# Editing a minibinder against EIIBCA-Bgl

The target is EIIBCA-Bgl from Bacillota, and the sequence used may cover only one of its domains.

Target sequence: MFDSLKKMFEKNAKTISLKAVEDGRTIPMDEVNDQTFAQELLGPGIAIVPSNGTVVSPINGTIATVMDTKHAVCIQGEDGLELIVHAGLDTVELNGKYYQTYKEIGDQVKAGDVLLEFDLEEITKAGYDVTTPIVITNLGDYKITKCLTGQQVKAGEEVIQLTKQ

Starting binder sequence: SREMRRRAVRILRRIVIYYAAQKPEVRGPLLSLQREAENESISDLEALDTIRKILVILVLYFGVPKHELFKEFVKVAVEFQREQ

Structure prediction before any mutation:
Amino acid sequence: MFDSLKKMFEKNAKTISLKAVEDGRTIPMDEVNDQTFAQELLGPGIAIVPSNGTVVSPINGTIATVMDTKHAVCIQGEDGLELIVHAGLDTVELNGKYYQTYKEIGDQVKAGDVLLEFDLEEITKAGYDVTTPIVITNLGDYKITKCLTGQQVKAGEEVIQLTKQ
Amino acid sequence: SREMRRRAVRILRRIVIYYAAQKPEVRGPLLSLQREAENESISDLEALDTIRKILVILVLYFGVPKHELFKEFVKVAVEFQREQ
Repeated sequence: MFDSLKKMFEKNAKTISLKAVEDGRTIPMDEVNDQTFAQELLGPGIAIVPSNGTVVSPINGTIATVMDTKHAVCIQGEDGLELIVHAGLDTVELNGKYYQTYKEIGDQVKAGDVLLEFDLEEITKAGYDVTTPIVITNLGDYKITKCLTGQQVKAGEEVIQLTKQ
Repeated sequence: SREMRRRAVRILRRIVIYYAAQKPEVRGPLLSLQREAENESISDLEALDTIRKILVILVLYFGVPKHELFKEFVKVAVEFQREQ
């Protein structure tokens, strides 16, 4: 009984977990080599320096946008968050070259579902930084209570925790 | 401060006009959001949110602007953001 009551009270302080979108190393947003991301003008979050080119959803939700240039996906989380997963820096300039997307606007996704793949080697050879910001463009009533930077992660591992209030 | 907000929005107008001219598919949304950001009746937090929406479009469709005017915008916008 007391465990059930405790769980009920913890659920009222609702917590959202955002998962790593790639295998790689997490870095704080302010280490991204792009001031628009680094200064959090687009919102707070975390970035991953990927070890491979498979990008998965960090949350359960609905695909709000898939760029025609295939380098970024916007997700409406089922909990009210709005996110951008932006694969690489200035990679819109590649105009979809080296990218393949697997989702469309309106698709339901779960954390861990593949969103896109990119050719890490070719993009790096072309002179682009493959660092992937995960930007929370609308926090609503949530605040970030955990941000796991400086770690080696696999896709699907928790990297951000947000708590409502 | 309302001064920092006005300065940020004024610089952003110049940037928006330049990029709106280049891609018709974002011209309407960029110009509409710019008008909203210029509306003195909205709160500073609403203006910051509108500026963020403009920047999302710029970054997604054009990448990060490299022009010195954008570097000036970033400095002013960061200061406005810190005030909130």

All structures and outcomes here are predictions, and none rests on a binding measurement.

## 1. V56I/Q81R

The first design carries V56I/Q81R and is predicted to bind better than the starting binder. In the binder's helix 3, V56 rests against the target's I84, whereas the longer I56 also reaches L42 and T137, plausibly filling this largely nonpolar patch more completely. In helix 4, R81 keeps the hydrogen bond that Q81 makes to the backbone of target Q39 and adds one to the backbone of E40.

Neighbouring binder residues adjust as well. R52 trades a hydrogen bond to the target backbone at L41 for one at T137, the backbone of L60 bonds to target H71, V64 settles against target D90, and V78 loses target L41. This design cannot apportion the gain between the edits, and both enter the running best.

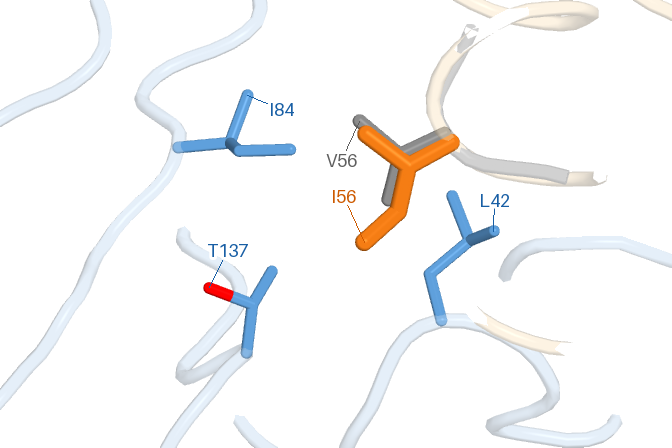
V56I is shown with target L42, I84 and T137, with the old side chain gray, the new one orange and target residues blue, as in all close-ups. These views use one predicted model apiece and draw its polar contacts as dashes; only those that persist from model to model count as bonds in the text.

## 2. F70Y

With F70Y, the design is expected to be a stronger binder than the running best. F70, in the binder's helix 4, only grazes the target's T36. Tyrosine retains the ring and adds a hydroxyl, and Y70 forms a hydrogen bond to T36. The likely benefit is that a marginal contact becomes a specific polar one with little added bulk. The edit is carried forward.

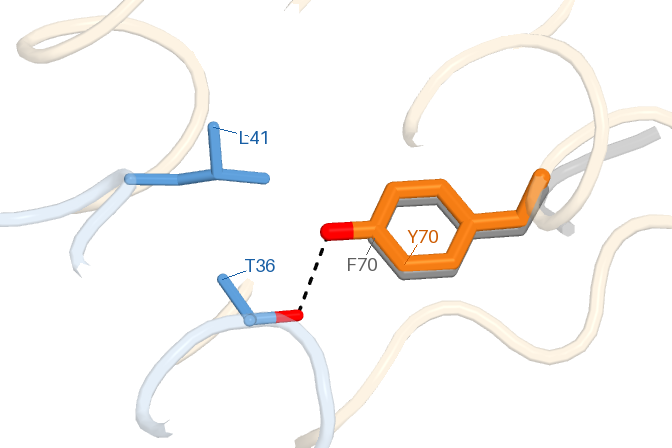
F70Y is shown with target T36 and L41.

## 3. V78A

V78A is predicted to be harmless, with no clear gain over the running best. Valine and alanine at this helix 4 position both lie against the target's Q39, so the branched side chain appears dispensable. Nearby, binder A77 comes into contact with target L41, and binder R81 exchanges its hydrogen bond to the backbone of target E40 for side-chain contact and a salt bridge with that residue. V78 stays.

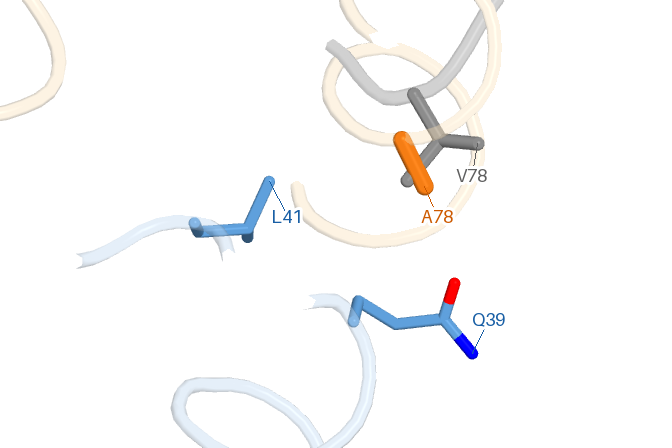
V78A is shown with target Q39 and L41.

## 4. V59I

Predicted binding is about the same after V59I. The binder's V59, in helix 3, sits against T36, F37 and L42 of the target, and isoleucine meets the same residues. This mostly hydrophobic site seems to accept either branched side chain, but the extra carbon finds no new partner. The running best keeps V59.

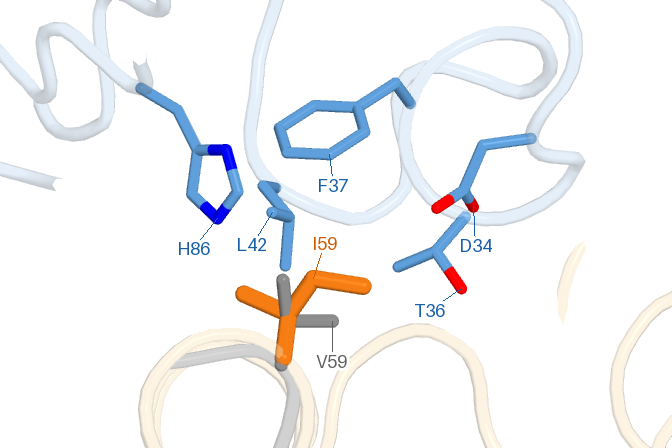
V59I is shown with target D34, T36, F37, L42 and H86.

## 5. V64T

The edit V64T is predicted to be helpful. V64 lies in the binder loop between helices 3 and 4, where it presses against the target's acidic D34 and D90 and makes a backbone hydrogen bond to D90. Threonine has nearly the same shape, with a hydroxyl in place of a methyl group. T64 keeps the D34 contact and the backbone bond, no longer leans on D90, and forms hydrogen bonds to target D34 and T36. Binder V74 also gains contact with target Q35.

The inference is that this polar part of the target prefers a side chain that can donate and accept hydrogen bonds. T64 joins the running best.

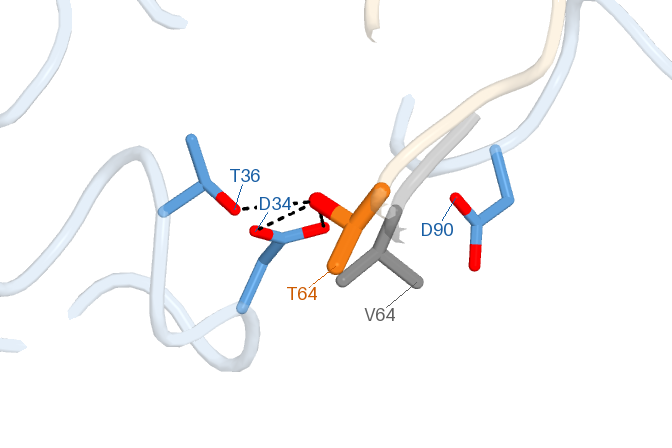
V64T is shown with target D34, T36 and D90.

## 6. L60S/K66H

The L60S/K66H design is expected to be a much weaker binder than the running best. In the binder's helix 3, L60 lies against target M67 and bonds through its backbone to target H71. The small, polar S60 still meets M67 but lacks that hydrogen bond. In the binder's loop, K66 forms salt bridges with target D90 and E93, while histidine, shorter and mostly uncharged, manages only a hydrogen bond to D90. Binder V74 also loses target Q35.

Reduced hydrophobic bulk and lost charge pairing could each explain the drop, and their shares cannot be separated. Neither edit is kept.

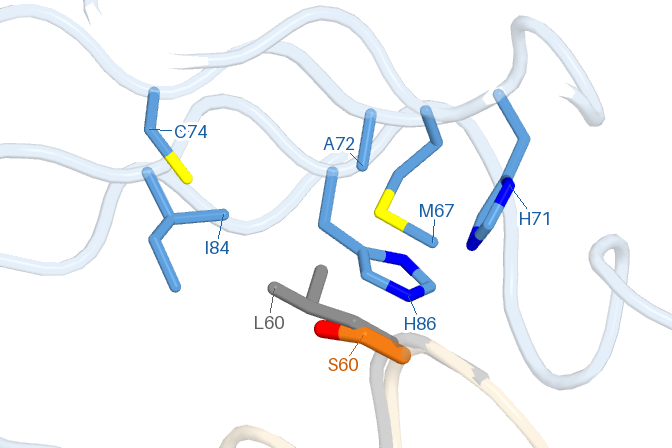
L60S is shown with target M67, H71, A72, C74, I84 and H86.

## 7. R52W

R52W is predicted to be harmful. The binder's R52, in helix 3, runs alongside target L42 and donates a hydrogen bond to the backbone of T137. Tryptophan touches both residues but bonds to the backbone of L42 instead, and binder I56 loses its contact with T137. A rigid, bulky ring may fit here less well than a flexible, positively charged chain that can reach the T137 backbone. R52 is retained.

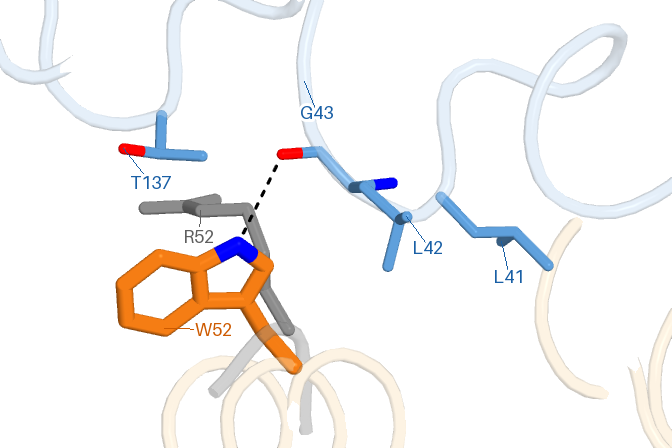
R52W is shown with target L41, L42, G43 and T137.

## 8. Y61M/K66R

Together, Y61M/K66R leave predicted binding essentially level with the running best. Y61, in the binder's helix 3, rests on the target's M67, whereas methionine only brushes M67 and V92. In the binder's loop, R66 reproduces the salt bridges of K66 with target D90 and E93. Unless the edits offset each other, the ring at 61 contributes little and either long basic residue suits the acidic pair. The edits are not carried forward.

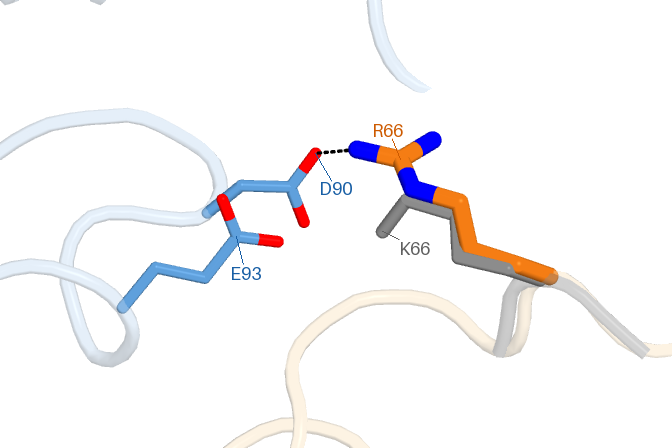
K66R is shown with target D90 and E93.

## 9. F62T

F62T makes no appreciable difference to predicted binding. At this position in the binder's helix 3, phenylalanine and threonine alike have only slight contact with target V92. Tolerance of such a change in size and polarity suggests that the position lies at the fringe of the interface. The running best keeps F62.

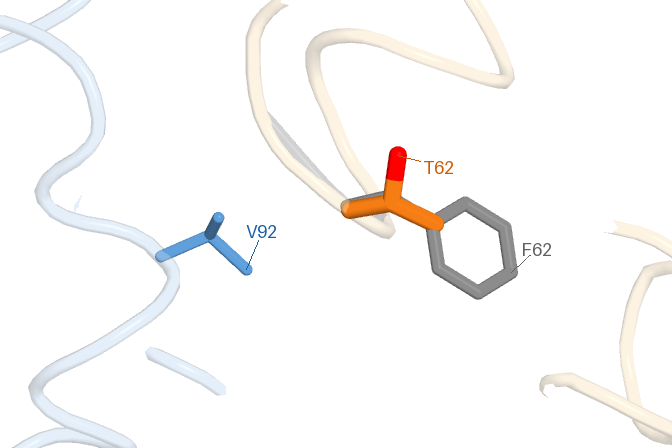
F62T is shown with target V92.

## 10. L55F

The design with L55F is predicted to bind worse than the running best. L55, in the binder's helix 3, sits against the target's L41, a hydrophobic partner it shares with binder V74. Phenylalanine gives up that contact and only skims target T36 and L42, while V74 also loses L41. The ring is nonpolar too, so the problem is probably its shape, which seems to disturb the fit around L41. L55 stays.

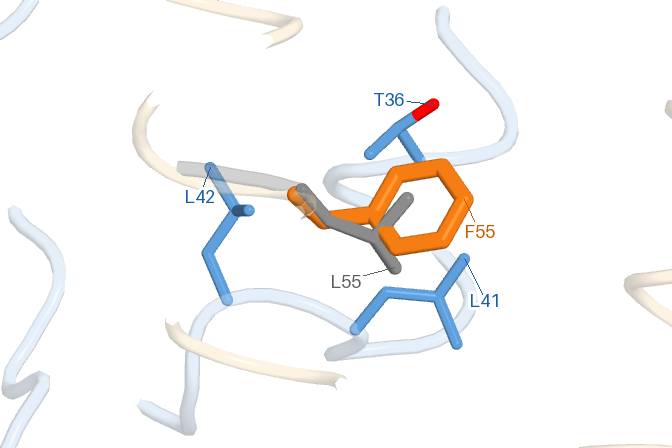
L55F is shown with target T36, L41 and L42.

## 11. K53R/R81Q

The pair K53R/R81Q is predicted to be harmless but no improvement. Neither lysine nor arginine at position 53, in the binder's helix 3, makes lasting contact with the target. Restoring glutamine at 81 keeps the hydrogen bond to the backbone of target Q39 and drops the one to E40. Binder R52 regains its bond to the backbone of target L41, and binder V74 loses target Q35.

The reversion costs little, hinting that V56I supplies more of the gain in design 1, although no design tests that edit alone. The running best is unchanged.

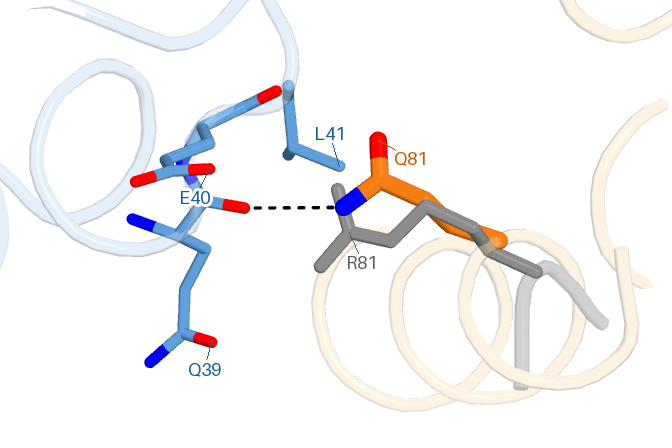
R81Q is shown with target Q39, E40 and L41.

## 12. L55Y

L55Y gives a design that is predicted to bind far worse than the running best. Tyrosine keeps the leucine's contact with target L41 and also reaches L42. Elsewhere, however, binder T64 loses its hydrogen bond to target T36, and binder V74 parts from target Q35. As with phenylalanine, a large ring at 55 may unsettle the surrounding interface, though the contacts do not fully explain the size of the loss. The edit is discarded.

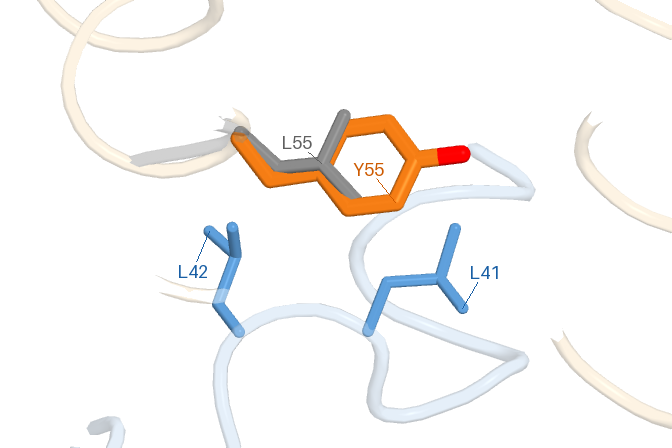
L55Y is shown with target L41 and L42.

## 13. R52Y/L55I

Combining R52Y/L55I is expected to yield a weaker binder. Y52 lies against target L41, having lost both the arginine's contact with L42 and its hydrogen bond to the T137 backbone. I55 keeps target L41 and adds L42. The result agrees with R52W, in which an aromatic residue also removes the T137 bond, but an effect of the differently branched isoleucine cannot be excluded. Neither edit enters the running best.

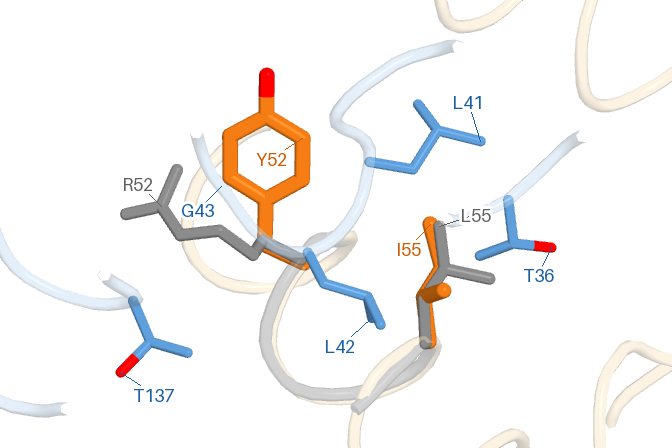
R52Y/L55I is shown with target T36, L41, L42, G43 and T137.

## 14. V74S

With V74S, predicted binding stays close to that of the running best. V74, in the binder's helix 4, fits against target Q35 and L41, while the smaller serine makes only glancing contact with Q35, Q39 and L41. The valine's contacts therefore appear to be secondary. V74 remains in place.

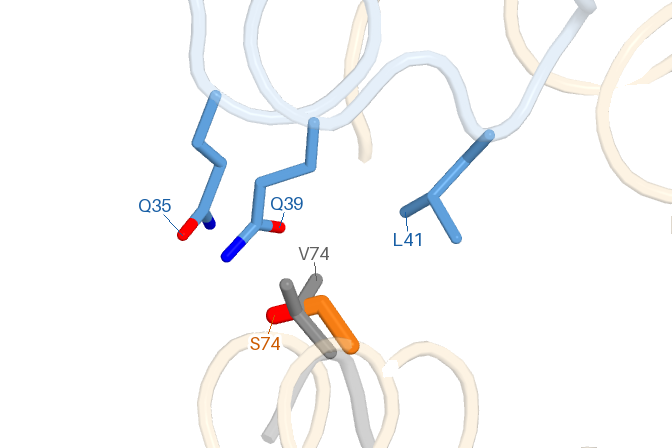
V74S is shown with target Q35, Q39 and L41.

## 15. L60G/V74L

The edits L60G/V74L are jointly predicted to be harmful. Glycine lacks the leucine's firm contact with target M67 and its backbone bond to H71, and lies only loosely near M67, T69, H71 and V92. L74 keeps target L41 but not Q35. In helix 4, binder V78 gains target L41 and binder R82 bonds to target Q39. Meanwhile binder I56 loses target L42, and binder V59 and T64 lose their respective contact and hydrogen bond with target T36.

As in design 6, shrinking L60 accompanies a predicted loss, and glycine may also destabilize helix 3. The larger residue at 74 could contribute as well. Both edits are dropped.

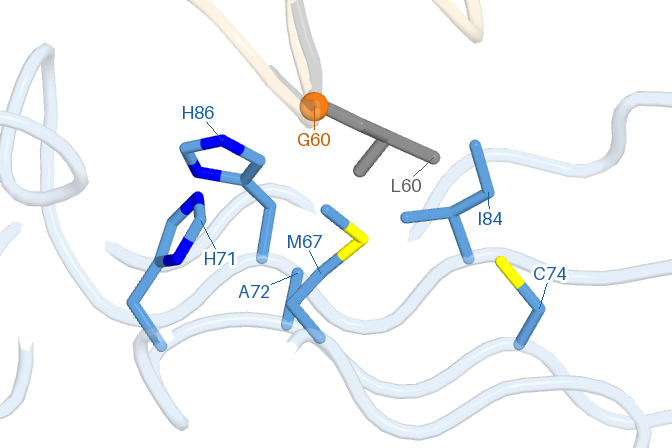
L60G is shown with target M67, H71, A72, C74, I84 and H86.

## 16. Y61N/R81Q

The Y61N/R81Q design is expected to bind about as well as the running best. Asparagine replaces the tyrosine's contact with target M67 by a faint touch on M67 and V92. Q81 again bonds to the backbone of target Q39 but not E40, and binder R52 recovers its bond to the target's L41 backbone. Binder V59 loses target T36, and binder V74 loses target Q35. Read with designs 8 and 11, this suggests that both edited positions are permissive. Y61 and R81 stay.

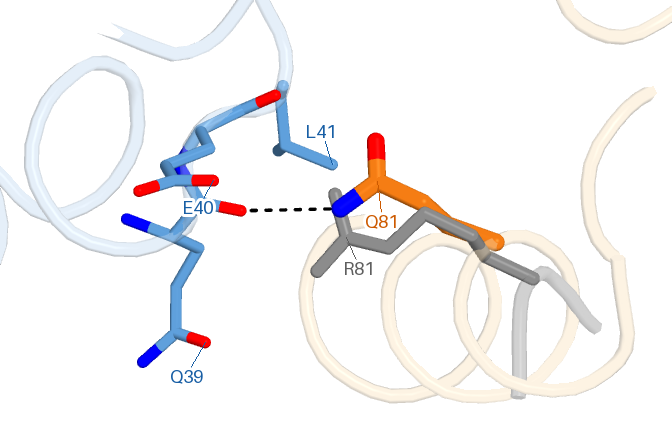
R81Q is shown with target Q39, E40 and L41.

## 17. R52K

R52K is predicted to be neutral. Like arginine, lysine lies along target L42 and donates a hydrogen bond to the backbone of T137. The contrast with the aromatic replacements suggests that this site needs a long, flexible, basic side chain, and that either residue serves. The running best keeps R52.

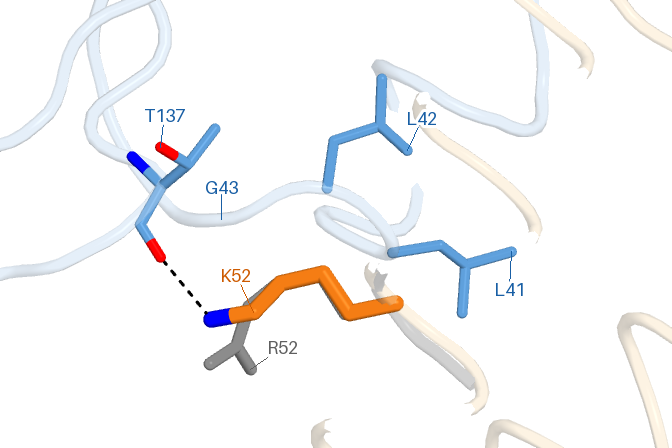
R52K is shown with target L41, L42, G43 and T137.

## What the predictions favor

The best design overall is design 5, which carries V56I/V64T/F70Y/Q81R. It is predicted to bind far better than the starting binder, and its interface is modelled with confidence.

Final binder sequence: SREMRRRAVRILRRIVIYYAAQKPEVRGPLLSLQREAENESISDLEALDTIRKILIILVLYFGTPKHELYKEFVKVAVEFRREQ

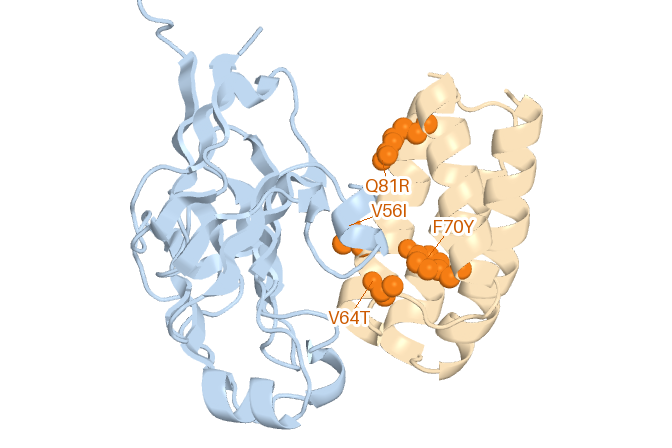
The whole final complex is shown with the target pale blue, the binder pale orange and the side chains that differ from the start as orange spheres.

The predictions favor an aliphatic face on the binder's helix 3: leucine at 55 against target L41, isoleucine at 56 against L42, I84 and T137, valine or isoleucine at 59 against T36, F37 and L42, and leucine at 60 against M67. The evidence for I56 and L60 comes only from paired edits.

Around that face, they favor polar groups matched to the target. The clearest gains come from hydroxyls, with binder T64 bonding to target D34 and T36 and binder Y70 to T36. Arginine or lysine suits position 52, reaching the target's T137 backbone, and position 66, facing target D90 and E93. Binder positions 53, 61, 62, 78 and 81 tolerate the replacements tried, and 74 tolerates serine. Binder E25 remains near the like-charged target D68, a possible repulsion that no design tests.

The predictions argue against aromatic rings at 52 and 55 and, less directly, against shrinking L60 or giving up the positive charge at 66.